# Fitting a helical minibinder to a CYTH domain

How can a small helical protein cover exposed nonpolar side chains while also accommodating the polar and charged groups beside them? That is the problem posed by this site on a CYTH domain-containing protein from Virgisporangium. All structures and binding outcomes here are computed, not measured.

Target sequence: MTGVVENESKHRVVDRSGLVVALAALGFAPGEPDPQVDEYYDGAGRPLAAGDLVCRLRVRDTRVMVAFKGPRQRHEDGSHWRVEIEFPVPDLAEARASLTRQGLTCVWRLEKRRRRYRRDGGGAEVCLDELPRLGLFVELEGEPAEVTDLRGRLAGLIDGAEPRNYQEIALAAGAPPTGLVFP

Starting binder, 68 residues: MIRLREEDDDDDDDDKEELIKYFEELMKEVLDFFKEEMKKNKKDSDKIAKLYFHVTYVFKDVLEKLKK

Computed backbone of the complex, before any changes:
Amino acid sequence: MTGVVENESKHRVVDRSGLVVALAALGFAPGEPDPQVDEYYDGAGRPLAAGDLVCRLRVRDTRVMVAFKGPRQRHEDGSHWRVEIEFPVPDLAEARASLTRQGLTCVWRLEKRRRRYRRDGGGAEVCLDELPRLGLFVELEGEPAEVTDLRGRLAGLIDGAEPRNYQEIALAAGAPPTGLVFP
Amino acid sequence: MIRLREEDDDDDDDDKEELIKYFEELMKEVLDFFKEEMKKNKKDSDKIAKLYFHVTYVFKDVLEKLKK
């Protein structure tokens, strides 16, 4: 299923080794390392950003995914949900060309190193993200009640909810306006 | 061309037809999803319609390339 309602809570990591131990104790197992290269697209004058919309191409090894996200609907606790449509595309150059023909250009580039933690039987997922310059974050993704419970169990190992996306955080921290990439 | 499946022998016509079928079915699922989201989320219907336009544009381009 490529169309979903994405519900997530983002947090800076305070204690990485404690976090990994706690996740294991809660039954989470780490997936494979997932280095990601993201290209974010928008039109002249940034109309997608103005509507809090996202268009992203994500490259993972040889696989290219395009994602389109609706506006963030915020919860009082600093988490949010949004509509997301994500699907594979067979050719990166053709995906870029299709977006360009629509008047969209790459306006921001993000590299990150992700590891996704999952439990048997499914439920909420935890993405541990290493960002260039910004350090470590987690994204807790799942049903609202399950995400809330997980935040409580990880209290002290992670900071309070971060309502900004990575681009907003990076720009506020003085990163280049064109992207956040590893040296 | 990026493979969406595990490595296969070298039957290009079957792989291409399977990819076309995959994307046609995927586009139908996405259309149904957008219809339901517009019903549920009327306050943001203009924004959801904008996403629908861009998504279907990409699908059309992908399908056009595969069918040639």
């Amino acid at each position: 299923m490529t169309g979903v309602v994405e519900n997530e809570s983002k947090h800076r990591v305070v204690d990485r080794s404690g976090l990994v131990v706690a996740l294991a104790a809660l039954g989470f197992a780490p997936g494979e390392p997932d280095p990601q290269v993201d290209e974010y697209y928008d039109g002249a004058g940034r109309p997608l950003a103005a509507g809090d919309l996202v268009c992203r191409l994500r490259v993972r090894d040889t696989r290219v995914m395009v994602a389109f996200k609706g506006p963030r609907q915020r919860h009082e606790d600093g988490s949010h949900w949004r509509v997301e449509i994500e699907f594979p595309v067979p050719d990166l150059a053709e995906a870029r060309a299709s977006l360009t023909r629509q008047g969209l250009t790459c306006v921001w580039r993000l590299e990150k190193r992700r590891r996704r933690y999952r439990r048997d039987g499914g439920g909420a997922e935890v993405c541990l993200d290493e960002l260039p310059r910004l350090g470590l974050f987690v994204e807790l993704e799942g049903e609202p009640a399950e995400v809330t419970d997980l935040r409580g169990r990880l209290a002290g190992l992670i900071d309070g909810a971060e309502p900004r996306n990575y681009q907003e955080i990076a720009l506020a921290a003085g990163a280049p306006p064109t992207g956040l990439v590893f040296p | 061309m990026i493979r969406l499946r595990e490595e296969d022998d070298d039957d290009d016509d079957d792989d291409k037809e399977e990819l076309i079928k995959y994307f046609e079915e995927l586009m139908k699922e996405v259309l149904d999803f957008f219809k339901e989201e517009m019903k549920k989320n009327k306050k943001d219907s203009d924004k959801i319609a904008k996403l629908y336009f861009h998504v279907t544009y990409v699908f059309k381009d992908v399908l056009e390339k595969l069918k040639k």

At the start, the binder's second helix lies along target V83, I85, F87 and P88. Its third helix covers target L53 and F68 and reaches a polar rim of E94, S98, R101 and Q102. Each round makes swaps in the working design, the best binder so far, and swapped residues always belong to the binder.

## Round 1: E6→F + E7→G

Problem: Neither first-helix glutamate steadily touches the target. Is predicted binding diminished in this variant?

Solution: No, it is about the same, and the swaps are not kept. The new F6 meets target P88, V89 and P90, but the added contact brings no evident gain.

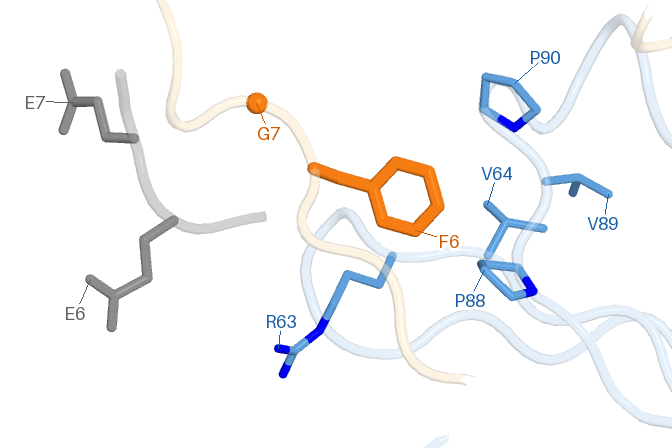
E6→F + E7→G near target R63 and P88 to P90, with the old binder laid onto the new pose (old side chains gray, new orange, target blue). In every panel, a dashed line is a polar contact in that particular model; the discussion ignores those that don't recur across predictions.

## Round 2: M1→L + Y22→F + N41→K + V58→I

Problem: Binder M1 has no steady contact, Y22 rests on target P88, loop residue N41 grazes target W81, and V58 meets target F68 and F87. Are these swaps expected to hurt binding?

Solution: Yes, severely, and no reliable pose emerges. Isoleucine may crowd the aromatic surface at position 58, though any of the swaps could contribute.

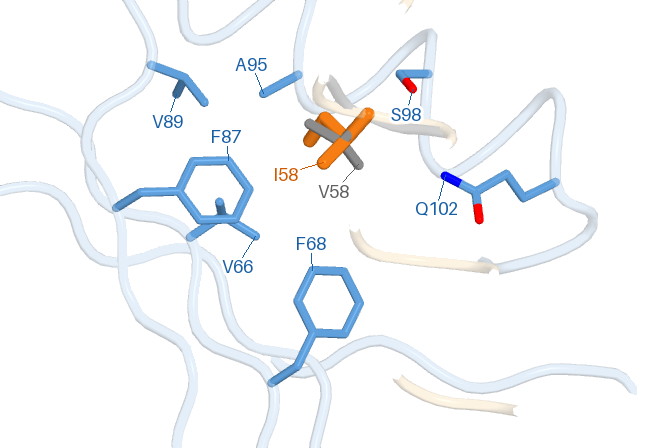
V58→I near target F68, F87 and S98.

## Round 3: N41→L + K47→F

Problem: Binder N41 grazes target W81, while K47 in the third helix lies against target G51, L53 and P71. Is modelled binding gained or reduced?

Solution: Greatly reduced, with the binder's placement uncertain. A rigid ring may fit poorly where flexible lysine lay, but the loop swap could also matter.

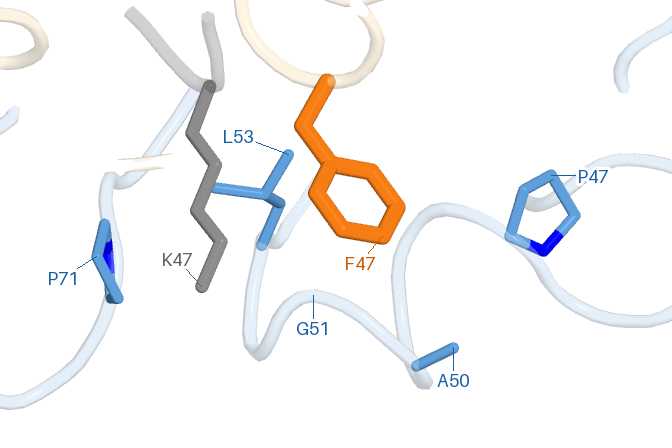
K47→F near target G51, L53 and P71.

## Round 4: E6→F + E24→Q + V55→A + K65→N

Problem: Binder E6 and E24 lack steady contacts, V55 touches target F68, I85 and F87, and K65 forms a salt bridge with target E94. Is the binder predicted to become less sticky?

Solution: No, stickier, and this becomes the working design. Binder A55 still meets target F68 and F87, N65 hydrogen-bonds to target E94, and F6 and Q24 make no steady contact. Some packing elsewhere is lost, including binder V58 against target F68. Alanine may let the helix settle more comfortably, but no single swap can take the credit.

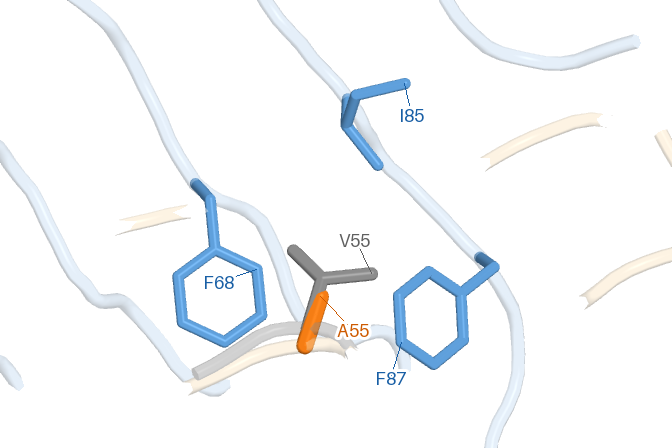
V55→A near target F68, I85 and F87.

## Round 5: F53→I + D61→L

Problem: In the third helix, F53 brushes target Q102, while D61 hydrogen-bonds to target S98 and pairs with target R101. Does predicted binding survive intact?

Solution: No, it weakens sharply, leaving no dependable pose. Leucine's side chain can form neither the hydrogen bond nor the salt bridge, a plausible cause.

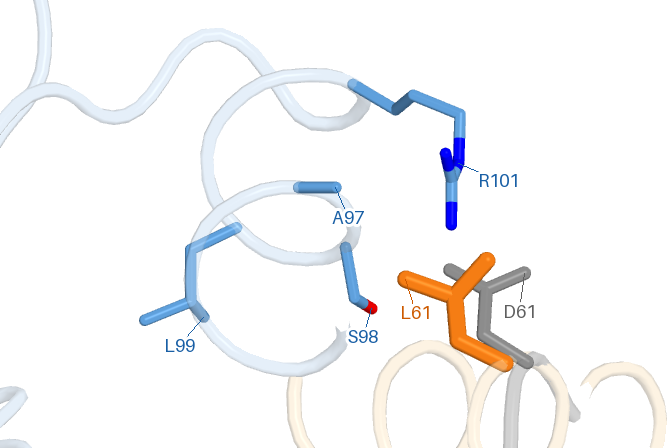
D61→L near target S98 and R101, with the variant laid onto the earlier pose.

## Round 6: L51→I + D61→N

Problem: Binder L51 sits against target L53, F68 and K69, and D61 engages target S98 and R101. Does the target get a stronger predicted partner?

Solution: No, a far weaker one that cannot be placed confidently. Both swaps roughly preserve size, so the likely costs are isoleucine's branching near the backbone, the lost negative charge, or both.

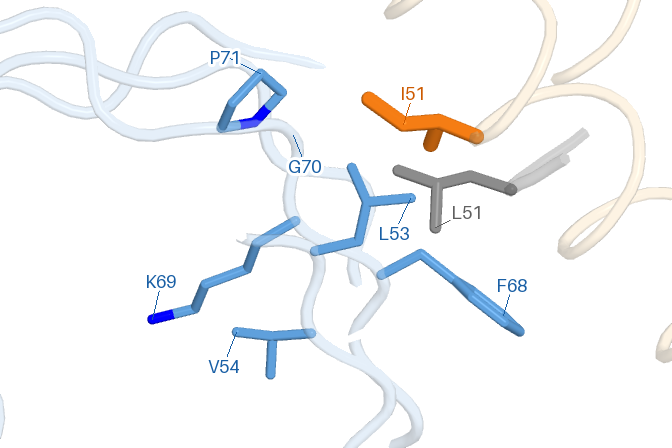
L51→I near target L53, F68 and K69.

## Round 7: F23→Y + L26→F + E29→D + V58→N

Problem: In the second helix, F23 touches target P88 and P90, L26 touches target F87 and P88, and E29 has no steady partner. Binder V58 also meets target F87. Is computed binding diminished?

Solution: Yes, greatly, and the pose is unresolved. A polar amide at 58 or extra bulk at 23 and 26 could disrupt this nonpolar patch.

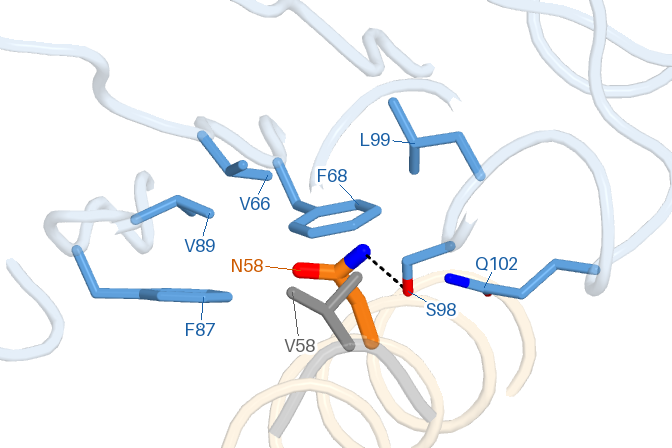
V58→N near target F68, F87 and S98.

## Round 8: L4→F + L51→Q

Problem: Binder L4 rests on target P88, and L51 on target L53, F68 and K69. Before anyone orders this variant, does its predicted binding suffer?

Solution: Yes, badly, with no trustworthy pose. Another loss involving position 51 suggests that leucine's shape and nonpolar character suit it, although neither test isolates that swap.

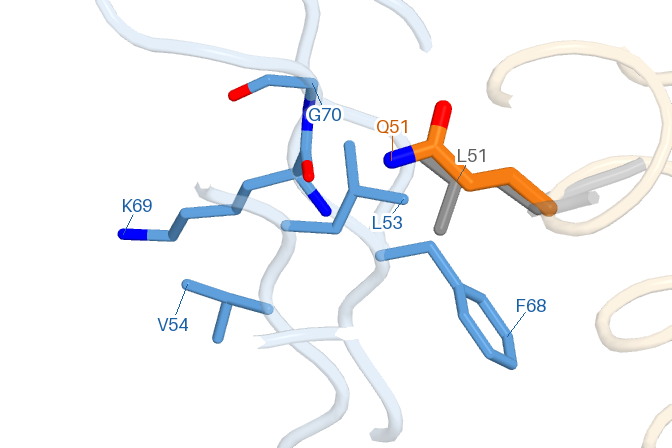
L51→Q near target L53, F68 and K69, with the variant laid onto the earlier pose.

## Round 9: M1→I + V30→M + D44→F + V58→N

Problem: Binder M1, V30 and V58 touch target M65, I85 and F87, respectively. Binder D44 meets target P71 and hydrogen-bonds to target Q73. Is predicted binding gained or reduced?

Solution: Heavily reduced, without a reliable pose. V58→N recurs from round 7, making polarity beside target F87 one suspect.

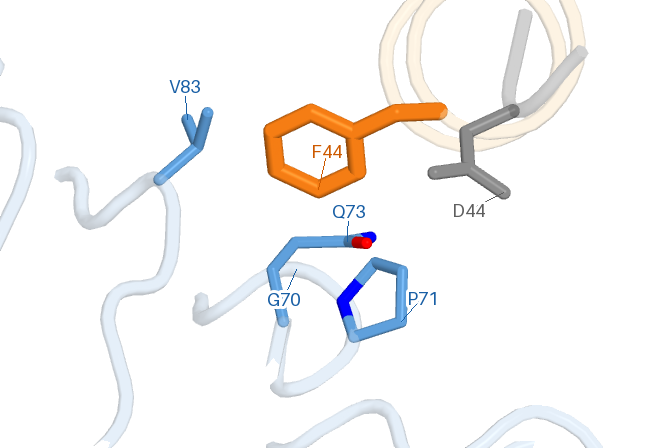
D44→F near target P71 and Q73, with the variant laid onto the earlier pose.

## Round 10: L4→H + L26→E + E29→P + Y57→L

Problem: Binder L4 touches target P88, L26 touches target F87 and P88, E29 lacks steady contact, and Y57 leans on target Q102. Does the modelled binder become less sticky?

Solution: Yes, much less. Binder H4, E26 and P29 make no steady contact, and L57 only skims target Q102. The pose shifts, bringing the second helix against target M1 and V5. Glutamate probably suits the nonpolar patch poorly, and proline may distort the helix.

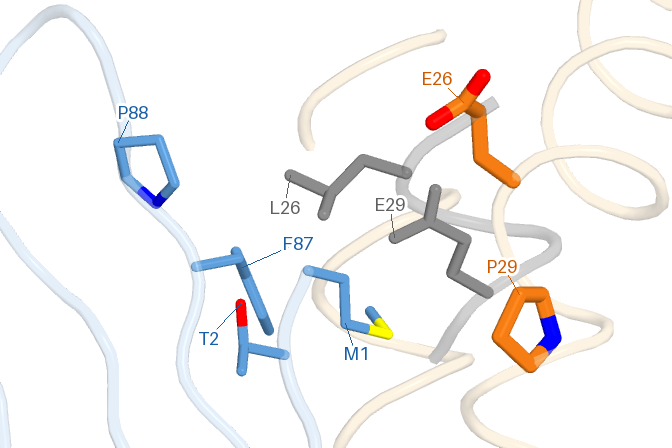
L26→E + E29→P near target M1, T2, F87 and P88.

## Round 11: E37→Q + D44→L

Problem: Binder E37 rests on target V83, while D44 touches target P71 and hydrogen-bonds to target Q73. Does predicted binding survive intact?

Solution: Yes, and it improves, so both swaps join the working design. Binder Q37 keeps target V83, and L44 lies against target Q73. Binder K47 regains target P71 and hydrogen-bonds to the backbone of target G51, while K50 loses target L48. Removing negative charges may make this edge cheaper to bury, though the swaps' contributions cannot be separated.

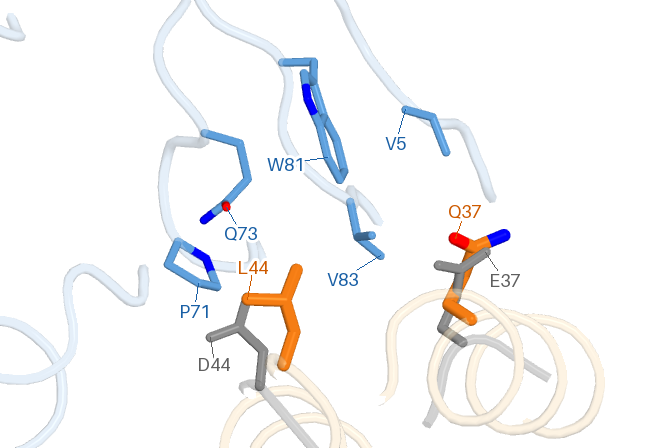
E37→Q + D44→L near target P71, Q73 and V83.

## Round 12: F23→W + E29→L + F33→M + V58→Y

Problem: Binder F23 covers target P88 and P90, E29 grazes target T2, F33 spans target G3, V4, V83 and I85, and V58 meets target F87. Is this a stronger predicted partner?

Solution: No, a much weaker one. Binder W23 meets target V89 and P90, L29 meets target M1, M33 meets target M1, V4 and I85, and Y58 reaches target F87, V89 and S98. However, binder Y22, V30 and A55 lose target P88, I85 and F87, respectively. The larger rings may pry neighbouring contacts apart.

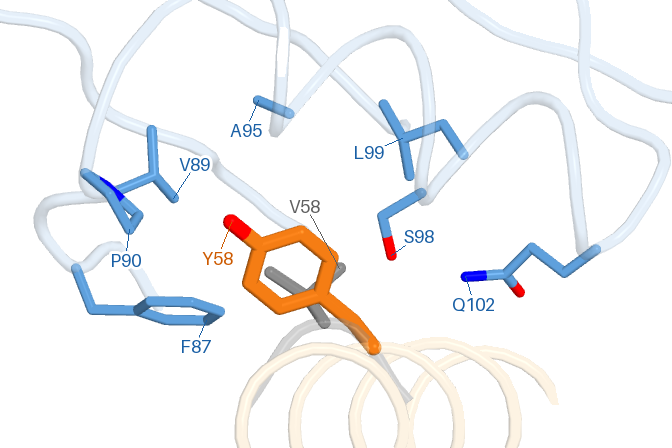
V58→Y near target F87, V89 and S98.

## Round 13: Y22→Q + F23→Y + N41→L + Y57→T

Problem: Binder Y22 and F23 share target P88, with F23 also on target P90. Binder N41 brushes target W81 and V83, and Y57 touches target Q102. Is predicted binding diminished?

Solution: Yes, diminished. Binder Y23 hydrogen-bonds to the backbone of target P88, L41 meets target W81, and T57 keeps target Q102, but Q22 loses contact. The new bond may not repay the lost packing of rings against prolines.

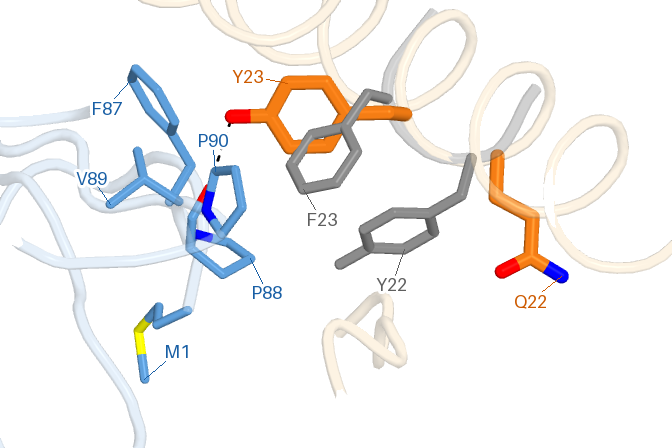
Y22→Q + F23→Y near target F87, P88 and P90.

## Round 14: N41→Y + A55→M + D61→Q + V62→I

Problem: Binder N41 skims target W81 and V83, A55 faces target F68 and F87, D61 engages target S98 and R101, and V62 touches target P90. Should we expect binding to suffer?

Solution: Yes, predicted binding falls steeply and no convincing pose remains. Charge loss at 61 fits rounds 5 and 6, and methionine may overfill position 55.

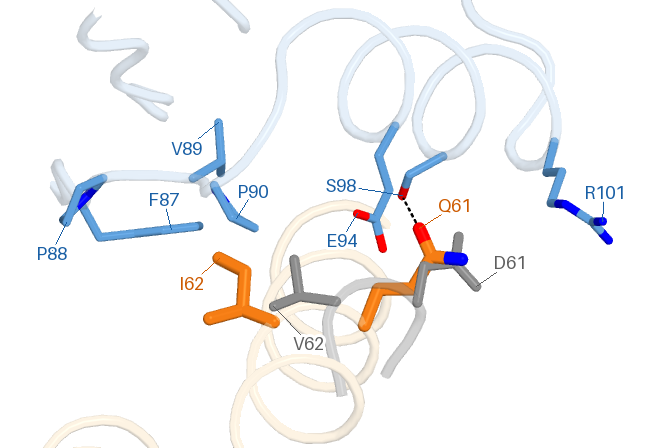
D61→Q + V62→I near target P90, S98 and R101.

## Round 15: M1→G + I2→N

Problem: At the binder's tip, M1 now has no steady contact and I2 touches target P88. Is computed binding gained or reduced?

Solution: Neither; it is about the same, and the working design stands. Neither new residue holds a contact, suggesting that this touch on target P88 is dispensable.

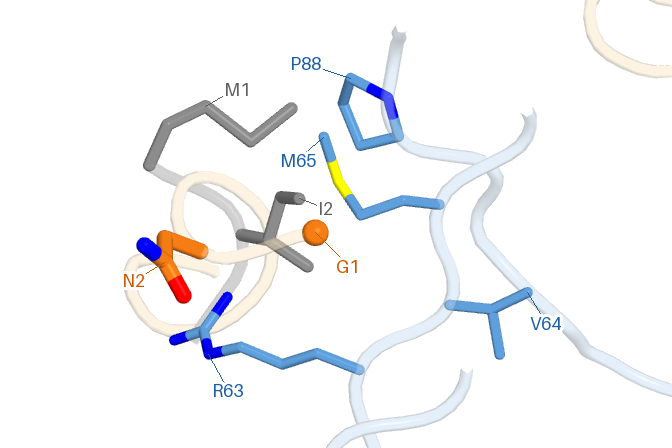
M1→G + I2→N near target R63, M65 and P88, with the old binder laid onto the new pose.

## Round 16: I2→L + F6→Y

Problem: Binder I2 touches target P88, and F6 grazes target P90. Is the binder predicted to become less sticky?

Solution: No, about equally sticky, and the swaps are not kept. Neither replacement steadily touches the target, again suggesting a minor role for the first helix.

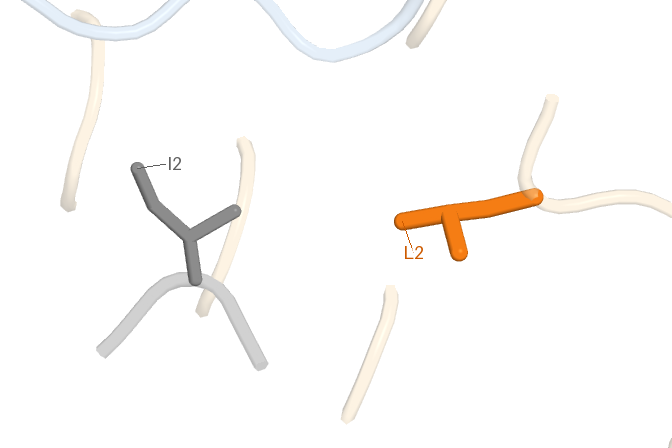
I2→L, with the old binder laid onto the new pose and no target residue close enough to draw.

## Round 17: E29→L + V62→A

Problem: Binder E29 lightly touches target T2, and V62 rests on target P90. Does modelled binding survive intact?

Solution: No, it weakens greatly, and the pose becomes uncertain. Alanine may be too short to cover target P90, although losing the glutamate could also contribute.

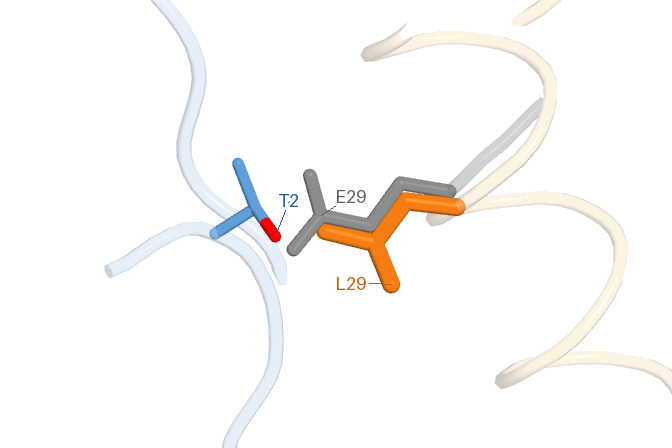
E29→L near target T2, with the variant laid onto the earlier pose.

## Round 18: F23→K + E29→D

Problem: Binder F23 covers target P88 and P90, while E29 brushes target T2. Does the target get a stronger predicted partner?

Solution: No, a far weaker one. Neither replacement makes steady contact. Binder Y22 and L26 lose target P88, and V30 loses target F87, although binder L4 and L63 pick up those residues. The ring at 23 plausibly helps seat the second helix, but its swap is not tested alone.

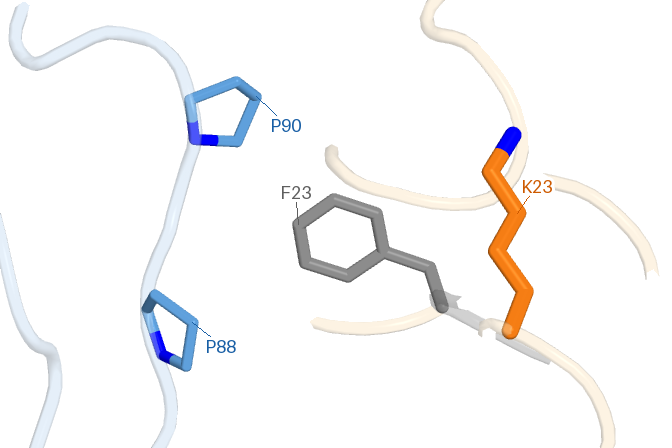
F23→K near target P88 and P90.

## E6→F + E24→Q + E37→Q + D44→L + V55→A + K65→N

The best design combines rounds 4 and 11. It is predicted to bind far better than the start, with a confidently modelled interface.

Final sequence: MIRLRFEDDDDDDDDKEELIKYFQELMKEVLDFFKEQMKKNKKLSDKIAKLYFHATYVFKDVLENLKK

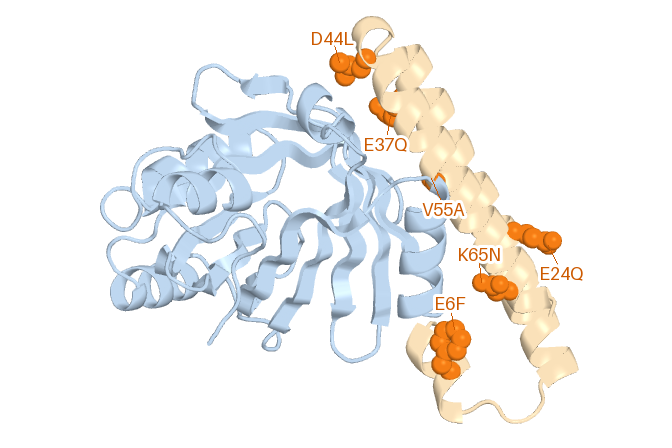
The final complex, with the target pale blue, the binder pale orange and side chains that differ from the start as orange spheres.

## What this target wants

Because swaps always come in groups, preferences at single positions are inferences. The predictions favor a closely fitted nonpolar face: binder Y22 and F23 as rings against the target's prolines, L26, V30, F33 and F34 along target V83 to P88, and L51 against target L53 and F68. They favor compact A55 and V58 beside F59 over target F87, and V62 on target P90.

At the rim, they favor negatively charged D61 facing target S98 and R101, with binder K47, H54 and N65 hydrogen-bonding to target G51, Q102 and E94, respectively. Uncharged Q37 and L44 suit the binder's edge near target V83 and Q73.

Swaps confined to the first helix and its tip offer little, while every variant altering binder E29 or N41 fares worse, which their sparse contacts do not explain. Above all, the predictions favor avoiding extra bulk at binder positions 55 and 58, polar or charged replacements at 23, 26, 51 and 58, proline within the second helix, and loss of the charge at 61.